The binder covers a mostly acidic face of a bacterial lipoyl-binding domain-containing protein, where short strands and loops also expose nonpolar and aromatic side chains. It is an antibody Fv with a heavy chain (HC) and a light chain (LC). All structures and binding effects here are computed, not measured.

Target: MAYITMAAMYPTMTSGKVDEFLVDIGDTIKKGMPVAEIVAEGYFTLISEYTGTIKEIYVGEGEYVEVDTPIIEIEEEEGE

Starting design: VH: QVQLQQSGAELMNPGASVKISCKSTGYTFTDHRMEWVKQRPGHGLEWMGEIDLDEGVSNHNEKFKGKAIFTADASSNTAYMELSSLTSEDSAVYYCARRDTSGGGVLDYWGQGTLVTVSA VL: DVLMTQTPLSLPVSLGDQASISCRSSQTLYDIILNRKLEWYLQKPGQSPKLLIYKMSNRYSGVPDRVSGSGSGTDFTLKISRVEAEDLGVYYCFQSLLGLATFGGGTKLEIK

Predicted structure:
């Protein structure tokens, strides 16, 4: 299992709002795919670093999430 | 019940600035985004950008950075767009539209449009 | 940036005809994202645009079932099975991805 966490979009960022998810549970995604829109001091796109299937989403849209907190759980594809 | 009411038509001199208002009723203002769309006479729709009505953070079409400023006043449920350094290319109808964040992120309600005319 | 190309620019029809409008995205993002962010709007003369289709194929409330959307990859289609007078106007496709939101150039559906 791999986890997409709230990434720091700038050095002083401590949290961000998950504005909208671009993916749902059960979707198959590839490394580099945008998965959520984030609002902090600006608009940012959260990117998957993994290829696999989304198993769980831990937060809702509109929620504020601290940097490094897991947001999306992924079952990685073997050999990817 | 959801309604977006824009300010009235403006006749402006070149080089001036204008501020268009978009007053919302019938929904929780800060739960949504407001988007702005330009339509020159005889032309199609052009997305200008958006503002998050909770955080006040804007995102612009690159073409409109430096031309348009988006603001919002949650106490009056009103979004604003200010256009600067007006030229004849800024003569258009400008729409505000609500981006519904609860049901799929669509532009479900639109203002009636504000005509801006920049004299030659 | 993203380009949304609509064809045709003008589509003259007779009432009762089927109409088909194409929209193609220059964006090569994964199909899942495009399908969820592809919308169609109709603007009648003197009116604000109105939402017809969202997430590529879902009809918005009040839109008749003779209006349908479909697509694959970066190619999307709006169809009207039997054109009525109330269907006339300019149709726009729209992709609403963050930071990349773009309308197509529009297709005018008009009487021959």
């Amino acid at each position: 299992m791999a986890y997409i966490t709230m990434a720091a979009m700038y050095p002083t960022m401590t949290s961000g709002k998950v504005d909208e998810f671009l993916v749902d549970i059960g979707d198959t995604i590839k490394k580099g795919m945008p998965v959520a829109e984030i609002v902090a001091e600006g608009y940012f796109t959260l990117i998957s670093e993994y290829t696999g299937t989304i198993k769980e989403i831990y937060v809702g849209e509109g929620e504020y999430v601290e940097v490094d907190t897991p947001i999306i759980e992924i079952e990685e594809e073997e050999g990817e | 019940q959801v309604q977006l009411q824009q300010s009235g038509a403006e006749l402006m001199n070149p080089g001036a600035s204008v501020k268009i208002s978009c007053k919302s009723t019938g929904y929780t203002f800060t739960d949504h985004r407001m988007e702005w769309v330009k339509q020159r006479p005889g032309h199609g729709l052009e997305w200008m950008g958006e503002i998050d009505l909770d955080e006040g953070v804007s995102n612009h079409n690159e073409k409109f950075k430096g031309k348009a400023i988006f603001t919002a006043d949650a106490s009056s449920n009103t979004a604003y767009m200010e256009l600067s350094s007006l030229t004849s290319e800024d003569s258009a109808v400008y729409y505000c539209a609500r981006r519904d964040t609860s049901g799929g992120g669509v532009l479900d309600y639109w203002g009636q449009g504000t005509l801006v005319t920049v004299s030659a | 940036d993203v380009l949304m190309t609509q064809t045709p620019l003008s589509l003259p029809v007779s009432l009762g005809d089927q109409a088909s409008i194409s929209c193609r995205s220059s964006q090569t993002l994964y199909d899942i994202i495009l399908n969820r962010k592809l919308e169609w709007y109709l603007q009648k003369p003197g009116q604000s645009p109105k939402l017809l289709i969202y997430k590529m194929s879902n009809r918005y409330s009040g839109v008749p079932d003779r209006v349908s959307g479909s697509g694959s990859g970066t190619d999307f289609t709006l169809k009207i099975s039997r054109v009525e007078a109330e269907d006339l106007g300019v149709y726009y496709c729209f992709q609403s991805l963050l930071g990349l939101a773009t309308f197509g150039g529009g297709t005018k559906l008009e009487i021959k």

Numbering runs sequentially along each chain rather than following an antibody scheme. Binder residues carry HC or LC; unprefixed residues belong to the target. Each trial is compared with the parent, the best design so far.

## Trial 1

What does LC K37I do in CDR-L1?

Prediction: The effect is strongly negative. LC Lys37 forms a salt bridge with Glu20, which isoleucine cannot make. The variant has no reliable pose, but losing that charge pair is a plausible cause.

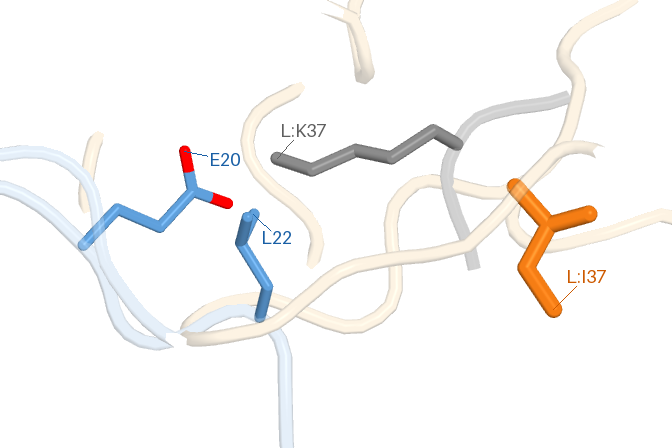
LC K37I, overlaid on the parent's pose near Glu20 and Leu22, with the old side chain gray, the new one orange and target residues blue. Throughout, dashed lines are the polar contacts of just the one model drawn; the text goes by what most predictions agree on, which may be fewer bonds.

## Trial 2

How does HC V57E fare in CDR-H2?

Prediction: Its effect is negative. HC Val57 nestles against Val39, Glu41, Gly42 and Tyr43. The variant cannot be placed confidently; a carboxylate probably suits neither this close packing nor the neighboring Glu41.

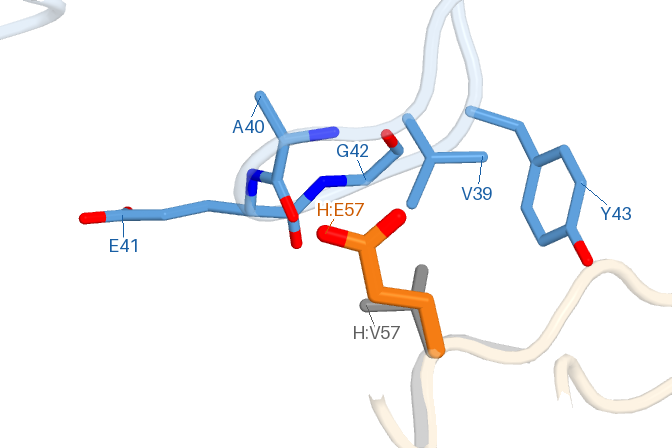
HC V57E, overlaid on the parent's pose beside Val39, Glu41 and Tyr43.

## Trial 3

What follows from LC Y30K in CDR-L1?

Prediction: A large negative effect. The LC Tyr30 ring rests on Met33. Lysine leaves the binding mode uncertain, perhaps because a flexible, charged chain covers methionine poorly.

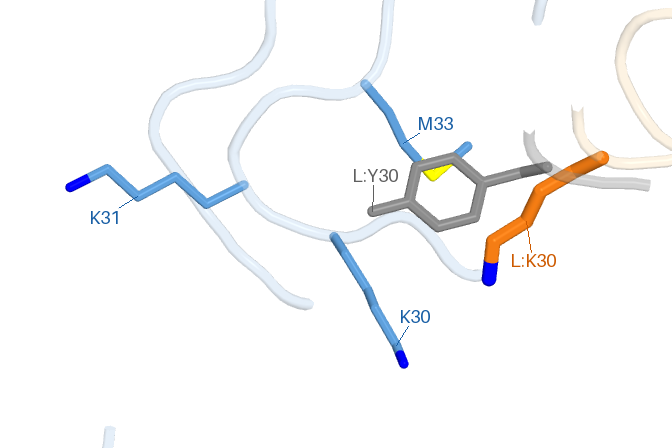
LC Y30K with Lys30, Lys31 and Met33.

## Trial 4

What happens with HC S58Y in CDR-H2?

Prediction: The effect is negative. HC Ser58 only grazes Tyr43, and no dependable pose emerges with tyrosine. The large ring may crowd its surroundings, though the contacts cannot establish this.

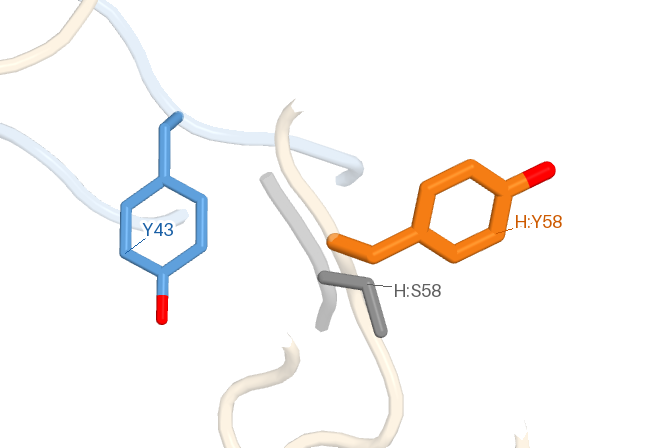
HC S58Y beside Tyr43.

## Trial 5

How does LC Y30G compare with the parent?

Prediction: It has a negative effect, though smaller than lysine's. Glycine removes the ring lying against Met33, and the docking becomes uncertain. Nonpolar coverage here appears to matter.

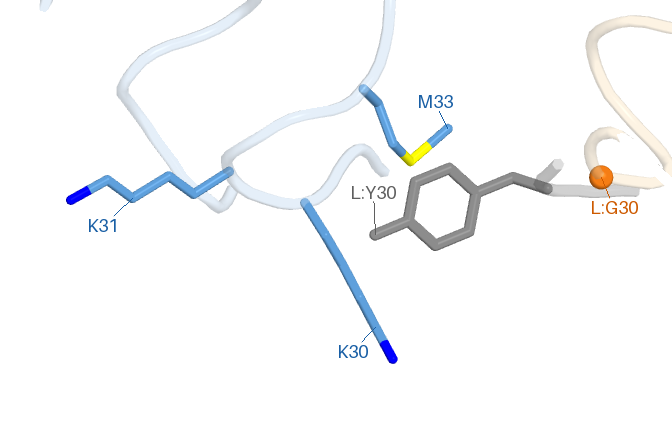
LC Y30G with Lys30, Lys31 and Met33.

## Trial 6

What does HC V57R do?

Prediction: The effect is sharply negative. Arginine might seem a partner for Glu41, yet valine's packing gives way to an unresolved pose. With both charges unfavorable, the site seems to prefer a compact, nonpolar side chain.

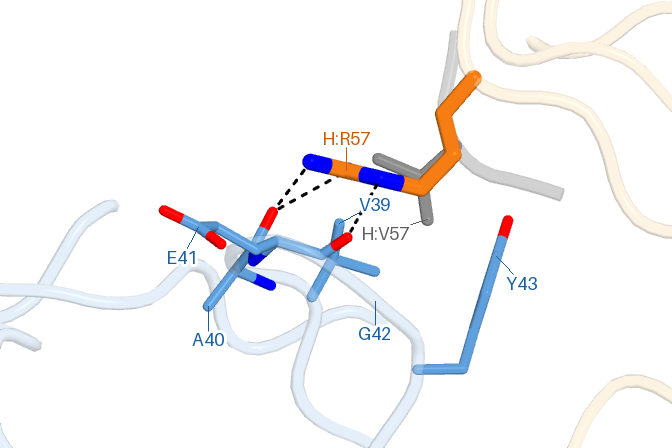
HC V57R beside Val39, Glu41 and Tyr43.

## Trial 7

How does HC N59H fare in CDR-H2?

Prediction: A strongly negative effect results. HC Asn59 lies against Tyr43, whereas the histidine variant has no trustworthy placement. A bulkier, rigid ring may not fit where the amide does.

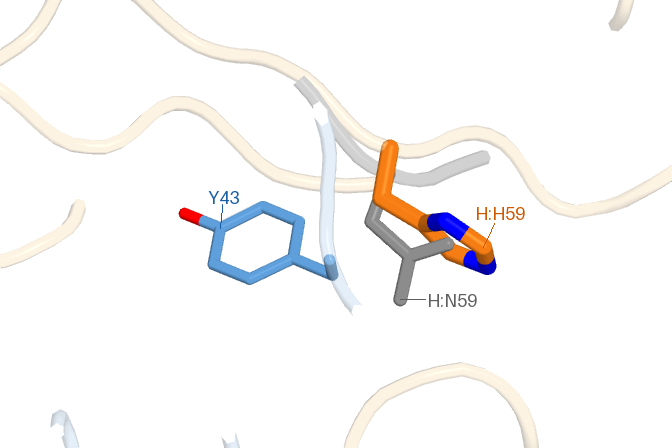
HC N59H beside Tyr43.

## Trial 8

What follows from LC Y30W?

Prediction: The effect is positive. Tryptophan keeps tyrosine's contact with Met33 and extends to Pro34. Together with the lysine and glycine results, this suggests the loop favors a broad aromatic face. The variant becomes the parent.

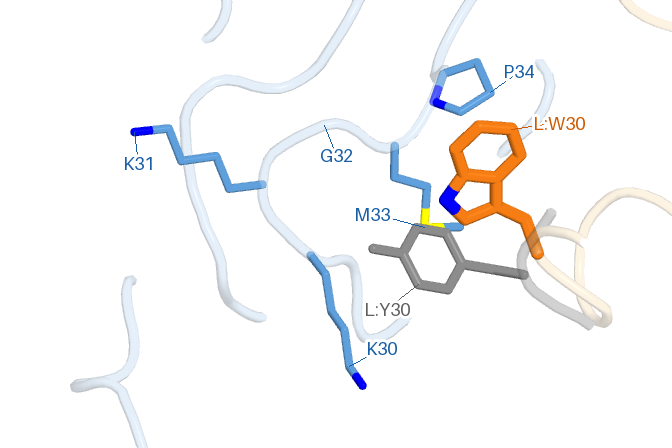
LC Y30W with Gly32, Met33 and Pro34.

## Trial 9

What happens with LC I32L in CDR-L1?

Prediction: The effect is neutral. In the current parent, LC Ile32 leans on Asp27; leucine does too, and also reaches Met33. The extra contact brings no evident gain, and isoleucine stays.

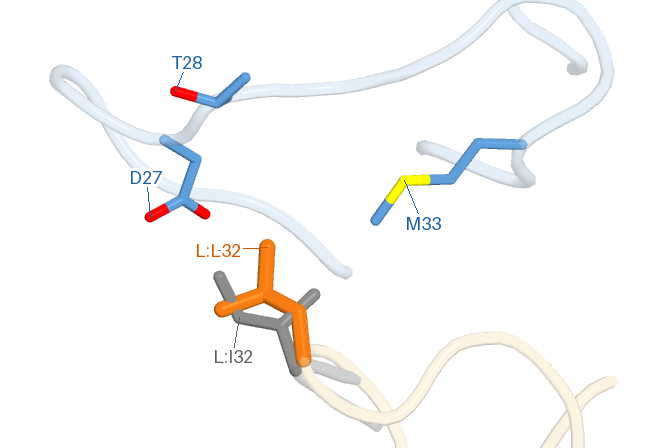
LC I32L with Asp27, Thr28 and Met33.

## Trial 10

What does LC G99L do in CDR-L3?

Prediction: Its effect is positive. Glycine only brushes Glu37, while leucine packs against Glu37, Tyr43 and Phe44. Covering this partly aromatic strand surface apparently outweighs a lost contact between LC Leu97 and Leu22. The mutation is carried forward.

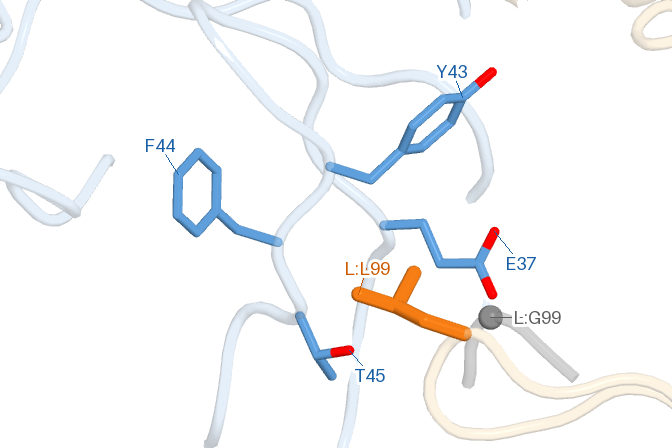
LC G99L with Glu37, Tyr43 and Phe44.

## Trial 11

How does the pair HC E55L/LC N35Q fare?

Prediction: Together they have a positive effect. In CDR-H2, HC Leu55 retains glutamate's packing on Val39 and Tyr64 but gives up its hydrogen bond to Tyr64. In CDR-L1, neither LC Asn35 nor LC Gln35 steadily touches the target. Elsewhere, the LC Leu98 backbone gains a hydrogen bond to Glu37, while HC Arg33 loses its salt bridge to that residue.

Replacing a charge with leucine may suit this hydrophobic spot, but neither mutation is tested alone, so credit stays with the pair. Both enter the parent.

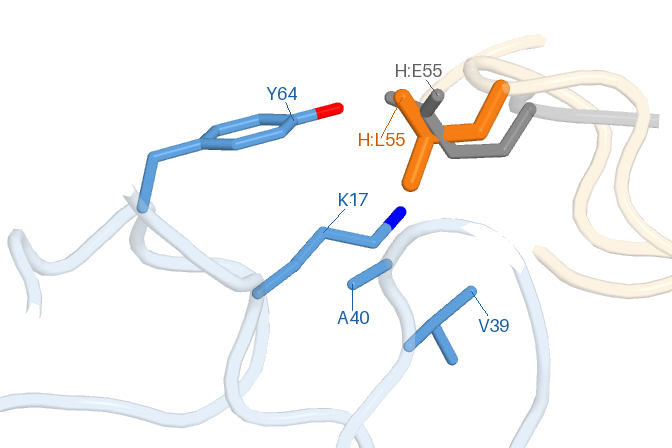
HC E55L with Lys17, Val39 and Tyr64.

## Trial 12

What follows from HC S58A/LC L98M?

Prediction: Essentially no effect. HC Ala58 skims Tyr43 as serine does. In CDR-L3, LC Met98 keeps leucine's contact with Pro34 and adds Thr45, but lacks the backbone hydrogen bond to Glu37. The parent stands.

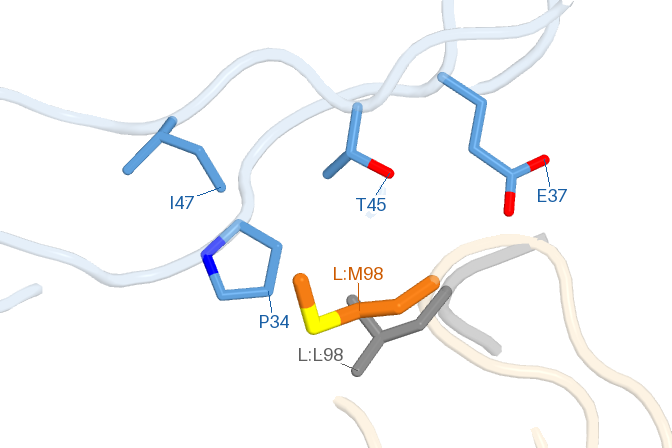
LC L98M with Pro34, Glu37 and Thr45.

## Trial 13

What does LC L98M do alone?

Prediction: The effect is neutral. Methionine again meets Pro34 without the hydrogen bond to Glu37, this time also missing Thr45. Either nonpolar side chain seems adequate, and leucine remains.

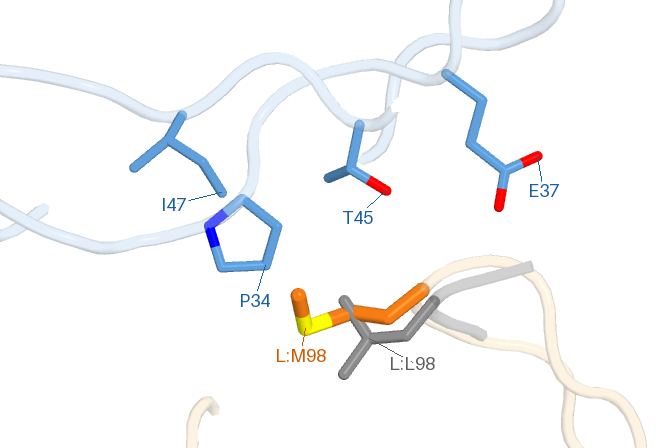
LC L98M with Pro34, Glu37 and Thr45.

## Trial 14

How does HC D100N fare in CDR-H3?

Prediction: It makes little difference. Neither aspartate nor asparagine has a lasting target contact, which may explain why removing the charge achieves little. The hydrogen bond from LC Leu98 to Glu37 disappears, and the parent is unchanged.

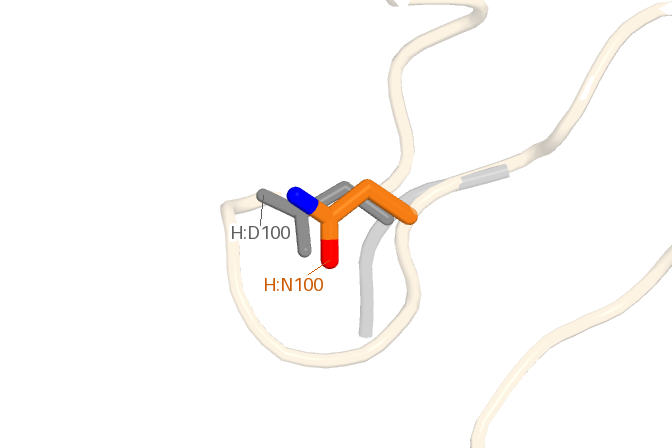
HC D100N, with no target residue close enough to draw.

## Trial 15

What happens with HC D100N/LC I32L?

Prediction: The combined effect is neutral. HC Asn100 stays clear of the target, and LC Leu32 rests on Asp27 like isoleucine. Glu37 trades its hydrogen bond with LC Leu98 for a salt bridge with HC Arg33. Neither mutation is kept.

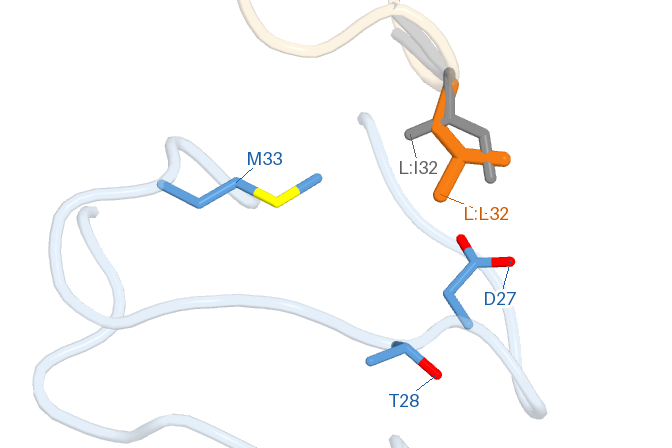
LC I32L with Asp27, Thr28 and Met33.

## Trial 16

What does HC S58A do alone?

Prediction: No appreciable effect appears. Like serine, alanine hardly meets Tyr43, and the LC Leu98 hydrogen bond again drops out. Given the tyrosine result, small size seems more important here than the hydroxyl. Serine stays.

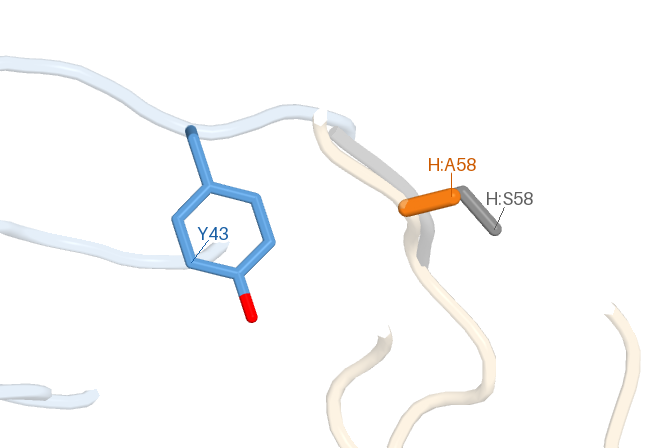
HC S58A beside Tyr43.

## Trial 17

What follows from HC H32Y/LC L98M?

Prediction: A neutral effect. In CDR-H1, neither HC His32 nor HC Tyr32 engages the target steadily. LC Met98 behaves as it does alone, touching Pro34 without bonding to Glu37. The parent is retained.

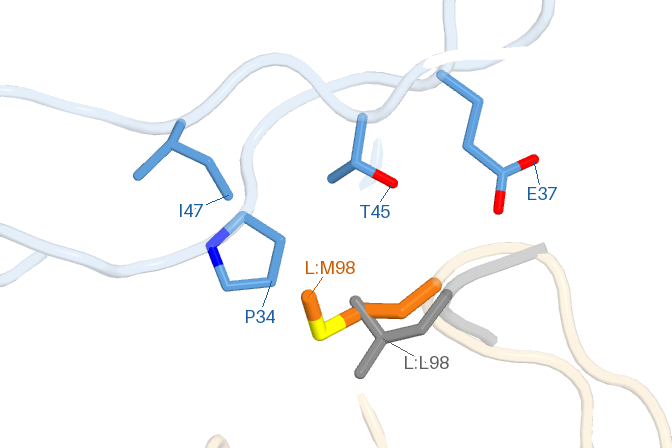
LC L98M with Pro34, Glu37 and Thr45.

## Trial 18

How does HC G104D/LC R36Y fare?

Prediction: The effect is strongly negative. In CDR-H3, HC Gly104 just reaches Glu20; in CDR-L1, LC Arg36 packs against Asp24 and forms salt bridges with Asp24 and Asp27. The variant has no convincing pose. Adding an acid near Glu20 and removing the arginine could each hurt, but their contributions cannot be separated. Both are dropped.

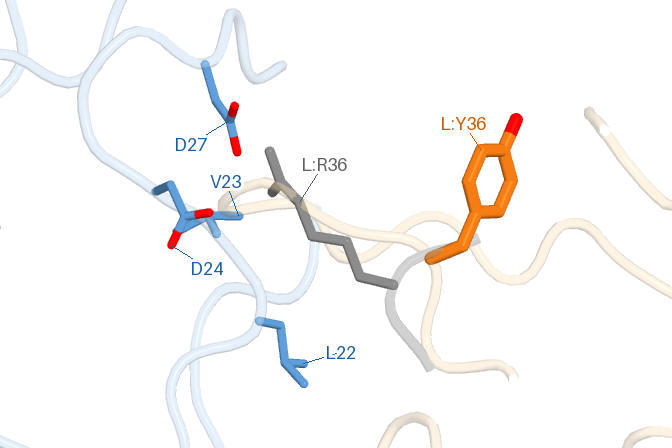
LC R36Y, overlaid on the parent's pose near Asp24 and Asp27.

## The resulting design

The best design comes from Trial 11 and carries HC E55L with LC Y30W/N35Q/G99L. The predicted effect relative to the start is strongly positive, and the modelled interface is moderately confident.

Final design: VH: QVQLQQSGAELMNPGASVKISCKSTGYTFTDHRMEWVKQRPGHGLEWMGEIDLDLGVSNHNEKFKGKAIFTADASSNTAYMELSSLTSEDSAVYYCARRDTSGGGVLDYWGQGTLVTVSA VL: DVLMTQTPLSLPVSLGDQASISCRSSQTLWDIILQRKLEWYLQKPGQSPKLLIYKMSNRYSGVPDRVSGSGSGTDFTLKISRVEAEDLGVYYCFQSLLLLATFGGGTKLEIK

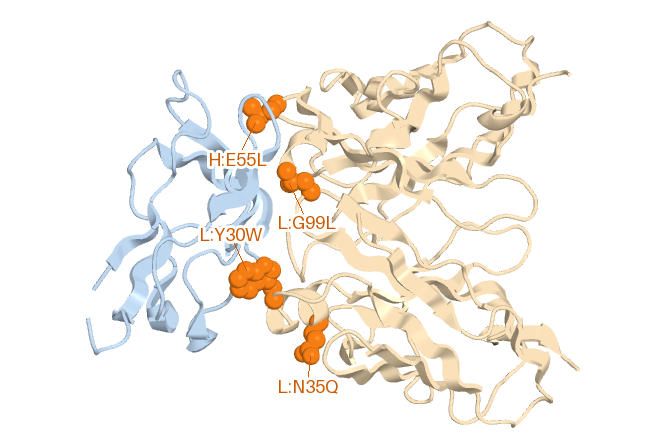
The final complex, with the target pale blue, the binder pale orange and side chains that differ from the start as orange spheres.

## What this target wants

The predictions favor positive charges facing the target's acidic residues: LC Lys37 at Glu20, LC Arg36 at Asp24 and Asp27, and HC Arg33 at Asp19 and Glu20. Only the lysine is tested alone. HC Asp52 supplies the opposite charge for Lys17.

They also favor nonpolar coverage of the loop around Met33 and Pro34, with a large aromatic at LC 30, supported by LC Ile33 and by leucine or methionine at LC 98. Leucine at LC 99 covers Tyr43 and Phe44. HC Leu55 sits against Val39 and Tyr64, though its predicted benefit is seen only alongside LC Gln35.

Around Tyr43, the models prefer compact residues: valine at HC 57, serine or alanine at HC 58 and asparagine at HC 59. They disfavor charge at HC 57, rings at HC 58 or HC 59, lysine or glycine at LC 30, and removing the basic side chain that meets Glu20 from LC 37.